# Redesigning a nanobody against a Trichococcus DNA topoisomerase

The target was a DNA topoisomerase from Trichococcus, possibly a single domain of it: MSDTFFQEKTREQVLEWLRVKYDKGFRYVVRDCVNDTWLVIYSMKPKRYMDDGCWGYRERDFDNIESMPAEIIRNSDMHEISWNNRSPTDLEKLLKIGVK

The starting nanobody, numbered sequentially like the target: QVQLVETGGGLVQAGGSLRLSCAASGNIFRIKVMGWFRQAPGKQRELVAAIYIGDPTEYADSVKGRFTISRDNTKGSVYLQMNSLKPEDTAVYYCAADKYARDLDDMDYWGRGTQVTVSS

Predicted starting complex, target first:
């Protein structure tokens, strides 16, 4: 029961979840360097913190929680979403929103 | 660079309730998980409850149905509502936080702890 959150999600499960979250205002997905078995989503463009090995909102943006939600999902094998990407992955492009 | 301060511990009779609070300060915008751990004399420190960004939660089996973890999303504060307390819940309770959603045995940041004592 509580295990569902910690279970590895397939690519198809991740994409379905991302579509739901896009409708709720999320726009970016990333993978941290340290602990790369999770994806993290953000509603505004996160910064890559090289010293920490993780992405995050900028400190000045954190005080406005209504515009700064973040969530995670367990996935190890969508390698196109990678710490080595210098920019966070844009959900509109990943989900092909507005492209036919 | 994250500081965690626990409050709300104390002495309570069995069957009673306490609410623990953990105030986080510093560079908290990168925290992916926060939680409560406890350590009784002569025992290893153990997970009590954790809450992840997006609000999924995890509980030790011994506290399920009695304890509730919650978070103030705007402040990075975390709370533990402890109901139906038993003498076996007596321990020092620690707030902990981590920048990564991985094995909870290796949390980056720890508070000093707050004593909870449950008398018969």
């Amino acid at each position: 029961m509580s295990d569902t959150f910690f279970q590895e999600k397939t690519r198809e499960q991740v994409l379905e979840w991302l579509r739901v979250k896009y409708d709720k205002g999320f726009r970016y997905v990333v993978r941290d360097c340290v602990n790369d078995t999770w994806l993290v989503i953000y509603s505004m463009k996160p910064k890559r913190y090289m010293d920490d090995g993780c992405w995050g909102y900028r400190e000045r943006d954190f005080d406005n929680i209504e515009s700064m939600p973040a969530e995670i999902i367990r996935n190890s094998d969508m390698h196109e979403i990678s710490w080595n990407n210098r920019s966070p992955t844009d959900l509109e492009k990943l989900l092909k929103i507005g492209v036919k | 660079q994250v500081q965690l301060v626990e409050t709300g511990g104390g002495l309570v009779q069995a069957g009673g309730s306490l609410r623990l609070s953990c105030a986080a300060s510093g560079n908290i915008f990168r925290i992916k998980v926060m939680g409560w751990f406890r350590q009784a004399p002569g025992k290893q420190r153990e997970l009590v409850a954790a809450i992840y960004i997006g609000d999924p939660t995890e509980y030790a089996d011994s506290v399920k149905g009695r304890f509730t973890i919650s978070r103030d999303n705007t402040k990075g504060s975390v709370y533990l509502q402890m109901n139906s307390l038993k003498p076996e819940d007596t321990a020092v309770y620690y707030c902990a936080a981590d920048k990564y959603a991985r094995d909870l045995d290796d949390m980056d940041y720890w508070g000093r702890g707050t004593q909870v004592t449950v008398s018969s």

All structures and binding outcomes described here were computed, not measured.

## 1. Positions 30 and 100

The first variant changed arginine 30 to methionine in CDR1 and tyrosine 100 to arginine in CDR3. Predicted binding improved. Arg30 had formed a salt bridge with the target's Asp52 and rested against its Tyr49 and Cys54. Met30 touched all three without a charge, suggesting that the salt bridge was dispensable.

Arg100 kept the tyrosine's contact with target Val34 and made a backbone hydrogen bond to Asn35, but gave up Cys54 and a hydrogen bond to the Asp52 backbone. Neither substitution could be credited alone, and both were carried forward in the new incumbent, the best design so far.

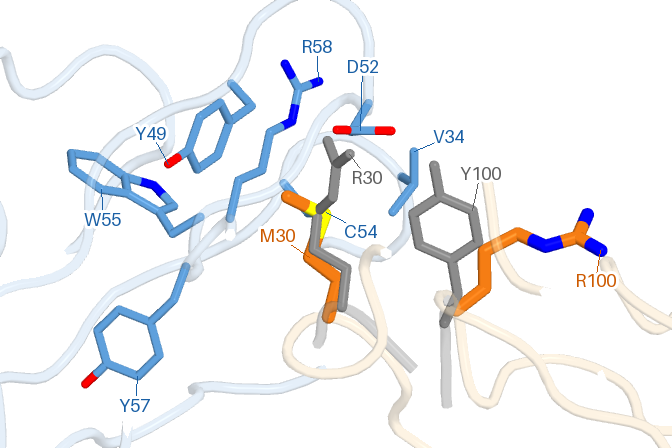
Arginine 30 to methionine and tyrosine 100 to arginine near target Val34, Tyr49, Asp52 and Cys54, with old side chains gray, new ones orange and target residues blue. Throughout, dashed lines are the polar contacts of just the one model drawn; the text follows the consensus of the predictions, so the two can differ.

## 2. Positions 29, 52 and 99

Changing phenylalanine 29 to leucine, tyrosine 52 to lysine and lysine 99 to glutamine sharply reduced predicted binding. The variant could not be placed reliably on the target, so only its former contacts offered clues. Phe29 had touched target Glu59, Tyr52 in CDR2 had lain against target Phe5 and Phe6, and Lys99 had paired with target Asp52. Putting a charge beside aromatic rings or removing the salt bridge could each have been costly.

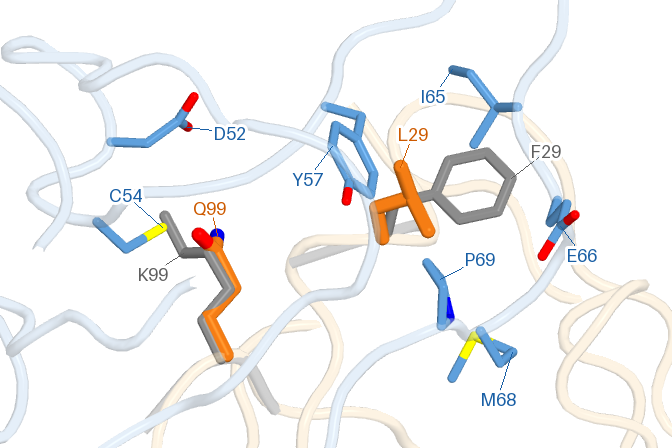
Phenylalanine 29 to leucine and lysine 99 to glutamine, overlaid on the incumbent's pose near target Asp52, Cys54 and Tyr57.

## 3. Positions 29 and 58

With phenylalanine 29 to valine and glutamate 58 to valine, the nanobody was expected to be a weaker binder. Val29 touched the target's Phe62 in place of Glu59. In CDR2, Val58 met target Met1 and Phe6, where glutamate had only grazed Phe6. That added contact evidently did not offset the costs, which may have included the smaller side chain at 29 and the loss of Arg100's backbone hydrogen bond to target Asn35.

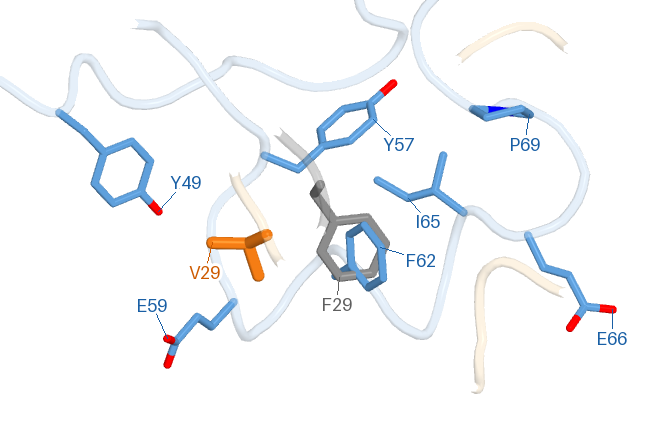
Phenylalanine 29 to valine, with target Tyr57, Glu59 and Phe62.

## 4. Positions 28, 54 and 100

The next variant combined isoleucine 28 to leucine, glycine 54 to histidine and arginine 100 to methionine. Predicted binding fell steeply, and no dependable complex emerged. In the incumbent, Ile28 had no consistent partner, Gly54 brushed the target strand at Ala70 and Glu71, and Arg100 engaged target Val34 and Asn35. Histidine may have crowded the strand, but the three effects could not be separated.

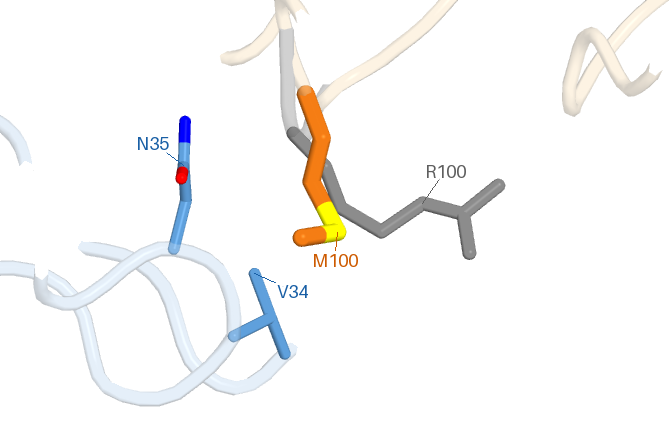
Arginine 100 to methionine beside target Val34 and Asn35.

## 5. Position 101

On its own, alanine 101 to asparagine reduced predicted binding. Ala101, in CDR3, had made a backbone hydrogen bond to target Trp38. Asparagine reached target Phe5, Trp38 and Ile72 but lost that bond, and the neighboring Arg100 and Arg102 lost their interactions with target Asn35. A larger, polar side chain in these hydrophobic surroundings probably displaced the loop.

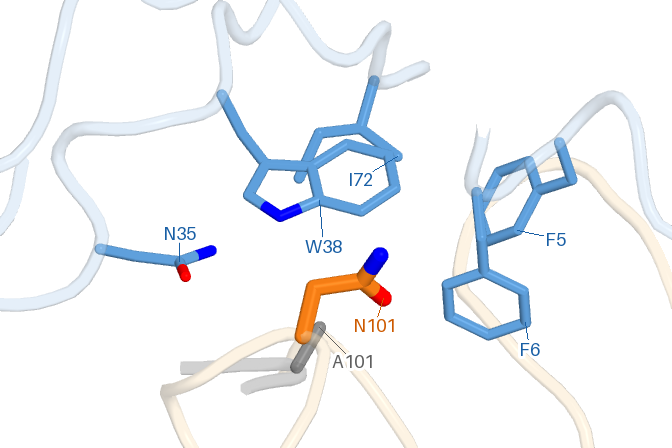
Alanine 101 to asparagine among target Phe5, Asn35, Trp38 and Ile72.

## 6. Position 54

Glycine 54 to phenylalanine gave what was expected to be a weaker binder. The ring lay against target Pro69 and Glu71, and the binder's Phe29 gained a backbone hydrogen bond with target Tyr57. However, the adjacent Ile53 came away from target Glu71 and Ile72, and Ala101 lost its bond to Trp38. Having no side chain, glycine likely let CDR2 approach the strand more closely.

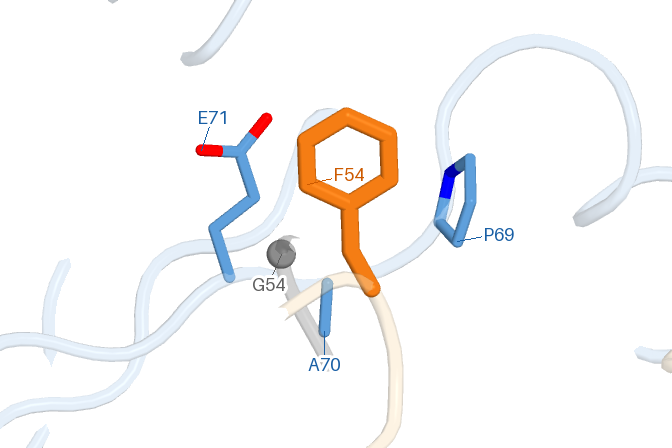
Glycine 54 to phenylalanine next to target Pro69, Ala70 and Glu71.

## 7. Positions 27 and 52

Pairing asparagine 27 to arginine with tyrosine 52 to lysine greatly reduced predicted binding and left the binding orientation uncertain. Asn27, in CDR1, had made no lasting contact, whereas Tyr52 had sat against the target's Phe5 and Phe6. Both variants with Lys52 had now fared badly, consistent with that patch preferring a ring to a charge, though each carried other substitutions.

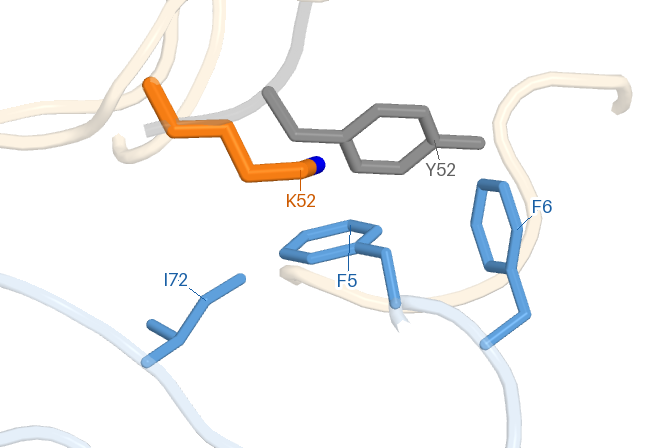
Tyrosine 52 to lysine, with target Phe5, Phe6 and Ile72.

## 8. Positions 27, 54 and 58

This variant carried asparagine 27 to aspartate, glycine 54 to tryptophan and glutamate 58 to tyrosine. It was expected to be a much weaker binder, and its modelled placement could not be trusted. None of the original residues had made more than a glancing contact. Given the result with phenylalanine, tryptophan crowding the target's Ala70 and Glu71 was a plausible cause.

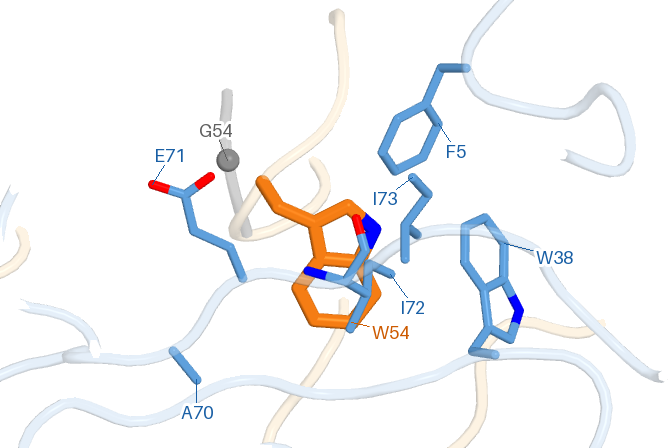
Glycine 54 to tryptophan, overlaid on the incumbent's pose near target Ala70, Glu71 and Ile72.

## 9. Position 56

Proline 56 to tyrosine, in CDR2, improved predicted binding greatly. Proline had touched only the target's Phe5. Tyrosine extended across Ser2, Phe5 and Phe6 and hydrogen-bonded to the Ser2 backbone. Its chemistry seemed well matched to this N-terminal stretch, offering a ring for the phenylalanines and a hydroxyl for the polar groups beside them. As the only substitution, it could take the credit, and the variant became the incumbent.

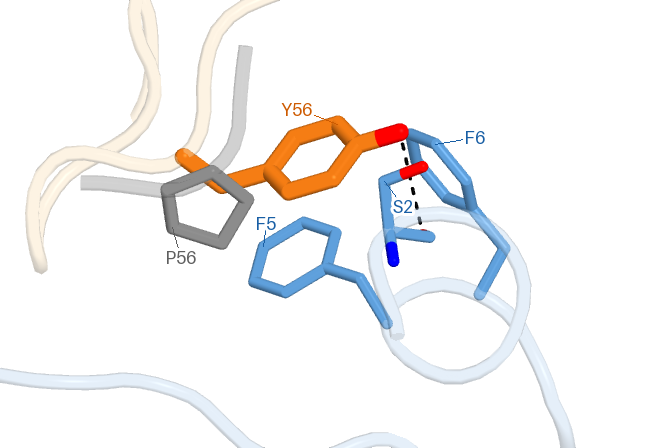
Proline 56 to tyrosine alongside target Ser2, Phe5 and Phe6.

## 10. Positions 27, 54 and 101

Together, asparagine 27 to glutamine, glycine 54 to phenylalanine and alanine 101 to methionine reduced predicted binding substantially. Gln27 only skimmed target Asp52, as asparagine had, and Phe54 leaned on target Glu71. Met101 reached target Phe5, Asn35, Trp38 and Ile72, with a backbone hydrogen bond to Asn35 replacing the one to Trp38.

Elsewhere, the binder's Lys99 gained a backbone bond to Asn35, while its Lys32 left target Val40 and its Glu58 left target Phe6. The added bulk may have shifted the nanobody out of its closer fit.

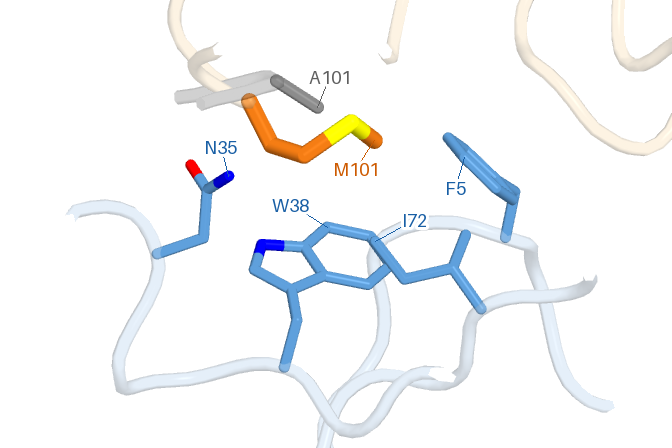
Alanine 101 to methionine among target Phe5, Asn35, Trp38 and Ile72.

## 11. Positions 27 and 32

A far weaker binder was expected from asparagine 27 to arginine with lysine 32 to serine, and no convincing arrangement with the target was found. The binder's Lys32, in CDR1, had formed a salt bridge with the target's Asp32 and lain against its Val40. Short, neutral serine was unlikely to replace either interaction. Arg27, which replaced a marginal contact with target Asp52, had also appeared in variant 7 and could have shared the blame.

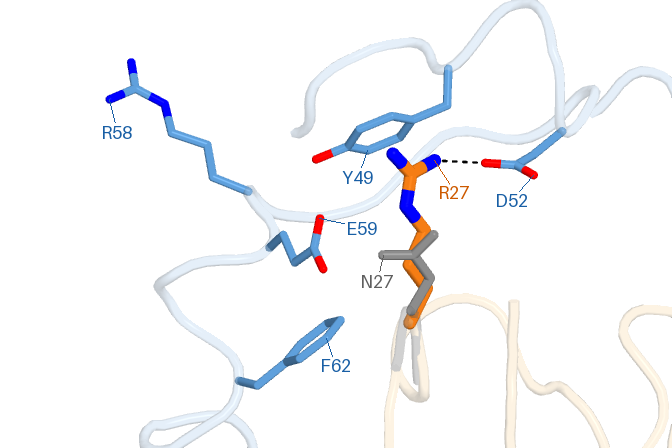
Asparagine 27 to arginine near target Tyr49, Asp52 and Arg58.

## 12. Positions 29, 30 and 55

The next substitutions were phenylalanine 29 to tyrosine, methionine 30 to isoleucine and aspartate 55 to glycine. Predicted binding improved. Tyr29 retained phenylalanine's contacts with target Tyr57 and Glu59, added Tyr49 and Phe62, and formed a backbone-to-backbone hydrogen bond with Tyr57. Ile30 kept methionine's partners, target Tyr49, Asp52 and Cys54. Position 55 made no persistent contact before or after.

The binder's Asn27 also gained a hydrogen bond to target Asp52. In the framework, Asn73 met target Ile65, although Asp72 came close to the like-charged target Glu66. Better seating of CDR1 was a reasonable explanation, but no substitution was isolated. All three passed into the new incumbent.

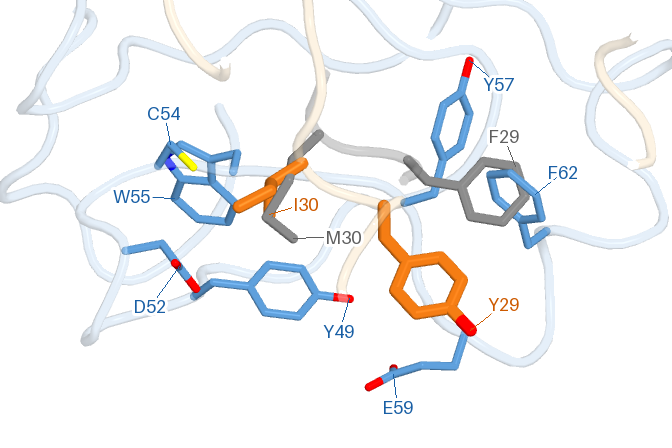
Phenylalanine 29 to tyrosine and methionine 30 to isoleucine, with target Tyr49, Asp52, Cys54, Tyr57, Glu59 and Phe62.

## 13. Positions 29, 30 and 56

Tyrosine 29 to phenylalanine, isoleucine 30 to arginine and tyrosine 56 to proline restored three starting residues. Predicted binding dropped markedly. Phe29 kept target Tyr57 and Phe62 and picked up Met68, but lost Tyr49, Glu59 and the backbone bond. Pro56 touched only target Phe5, whereas tyrosine had also covered Phe6 and, in this incumbent, hydrogen-bonded to Asp3.

The binder's Asn27 and Lys32 lost hydrogen bonds to target Asp52 and the Trp55 backbone, respectively. Arg30 regained its salt bridge with Asp52, but that did not compensate. Judging from variant 9, removing Tyr56 probably explained much of the decline.

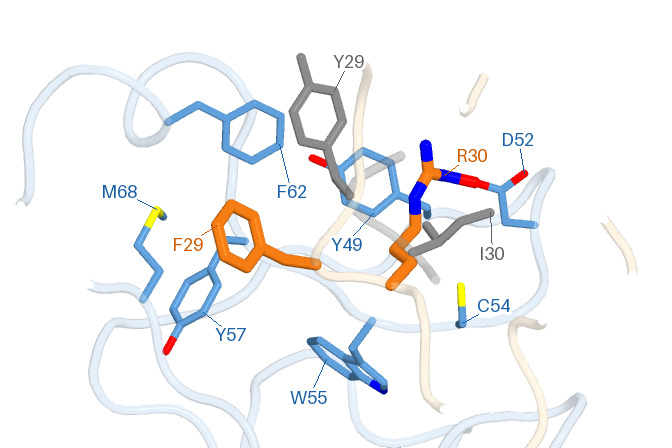
Tyrosine 29 to phenylalanine and isoleucine 30 to arginine, with target Tyr49, Asp52, Tyr57, Phe62 and Met68.

## 14. Positions 27, 53 and 101

Combining asparagine 27 to leucine, isoleucine 53 to asparagine and alanine 101 to isoleucine reduced predicted binding. Leu27 touched target Tyr49 and Arg58 but could not keep the hydrogen bond to Asp52. Ile53 had spanned target Tyr57, Ala70 and Ile72, a largely hydrophobic surface, while polar Asn53 retained only Ala70. Ile101 reached target Ile72 but, like the other replacements for alanine, lost the backbone bond to Trp38. Tyr29's bond to target Tyr57 also disappeared, so several losses may have contributed.

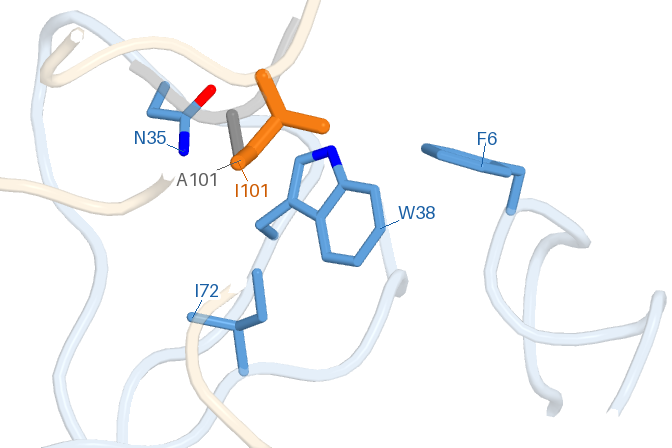
Alanine 101 to isoleucine near target Asn35, Trp38 and Ile72.

## 15. Position 58

Glutamate 58 to threonine left predicted binding essentially unchanged. Threonine dropped glutamate's contact with target Phe6, and the binder's Asp72 was no longer close to target Glu66. Either both effects were minor or they offset each other. The incumbent kept Glu58.

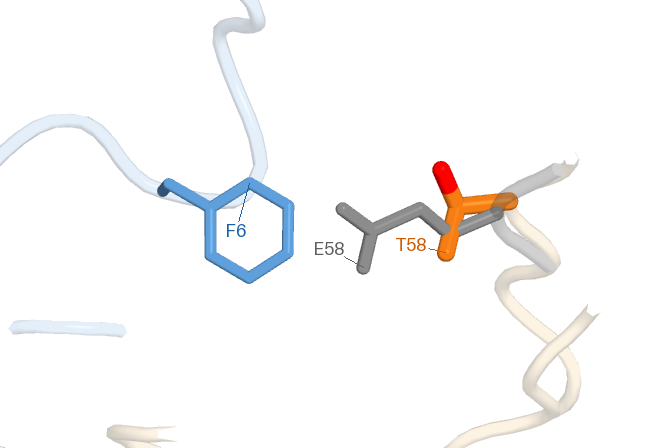
Glutamate 58 to threonine beside target Phe6.

## 16. Positions 29, 54 and 100

With tyrosine 29 to arginine, glycine 54 to tryptophan and arginine 100 to leucine, the variant was expected to be a far weaker binder. It yielded no credible bound structure. The substitutions removed Tyr29's ring from among target Tyr49, Tyr57 and Phe62, added bulk where Gly54 now shared a backbone hydrogen bond with target Ala70, and altered a contact with target Val34 and Asn35. Any of these could have mattered.

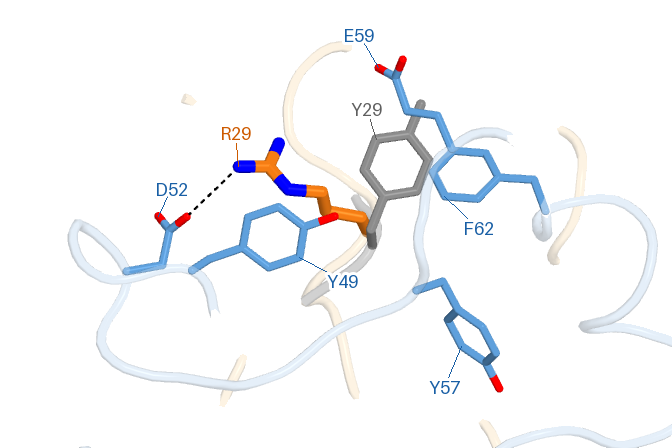
Tyrosine 29 to arginine, with target Tyr49, Tyr57, Glu59 and Phe62.

## The resulting design and the target's preferences

Variant 12 was the best overall, with a confidently modelled interface and predicted binding far stronger than at the start. It differed from the starting nanobody by Tyr29, Ile30, Gly55, Tyr56 and Arg100.

Its sequence: QVQLVETGGGLVQAGGSLRLSCAASGNIYIIKVMGWFRQAPGKQRELVAAIYIGGYTEYADSVKGRFTISRDNTKGSVYLQMNSLKPEDTAVYYCAADKRARDLDDMDYWGRGTQVTVSS

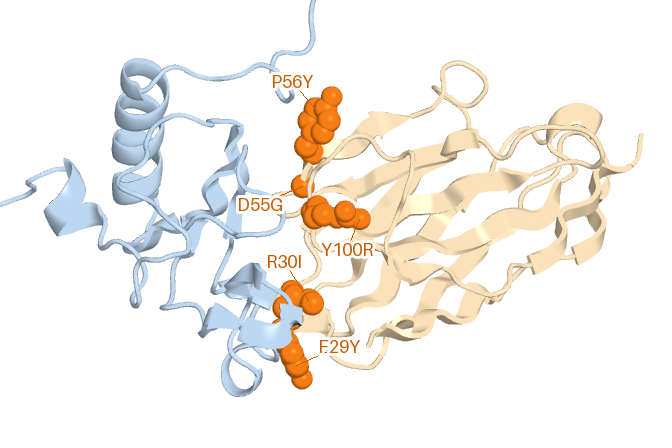
The whole final complex, with the target pale blue, the nanobody pale orange and side chains that differ from the start as orange spheres.

The predictions favored aromatic side chains against the target's aromatic patches. The clearest case was Tyr56, which joined Tyr52 on target Phe5 and Phe6 while adding a hydrogen bond. Tyr29 played a similar part among target Tyr49, Tyr57 and Phe62. Hydrophobic residues appeared to suit positions 30 and 53 as well.

The favored designs kept Lys32 paired with target Asp32, Lys99 and Asn27 engaging target Asp52, and Arg100 beside Val34 and Asn35. These positions were only changed in combinations, so their individual importance remained uncertain. Position 58 tolerated threonine.

Above all, the predictions argued against bulk at Gly54 and Ala101, where the binder's backbone hydrogen-bonded to the target. Every variant that enlarged either residue was expected to bind more weakly, even when the new side chain touched more of the target. Trading the rings at 29 and 52 for aliphatic or charged side chains also looked best avoided.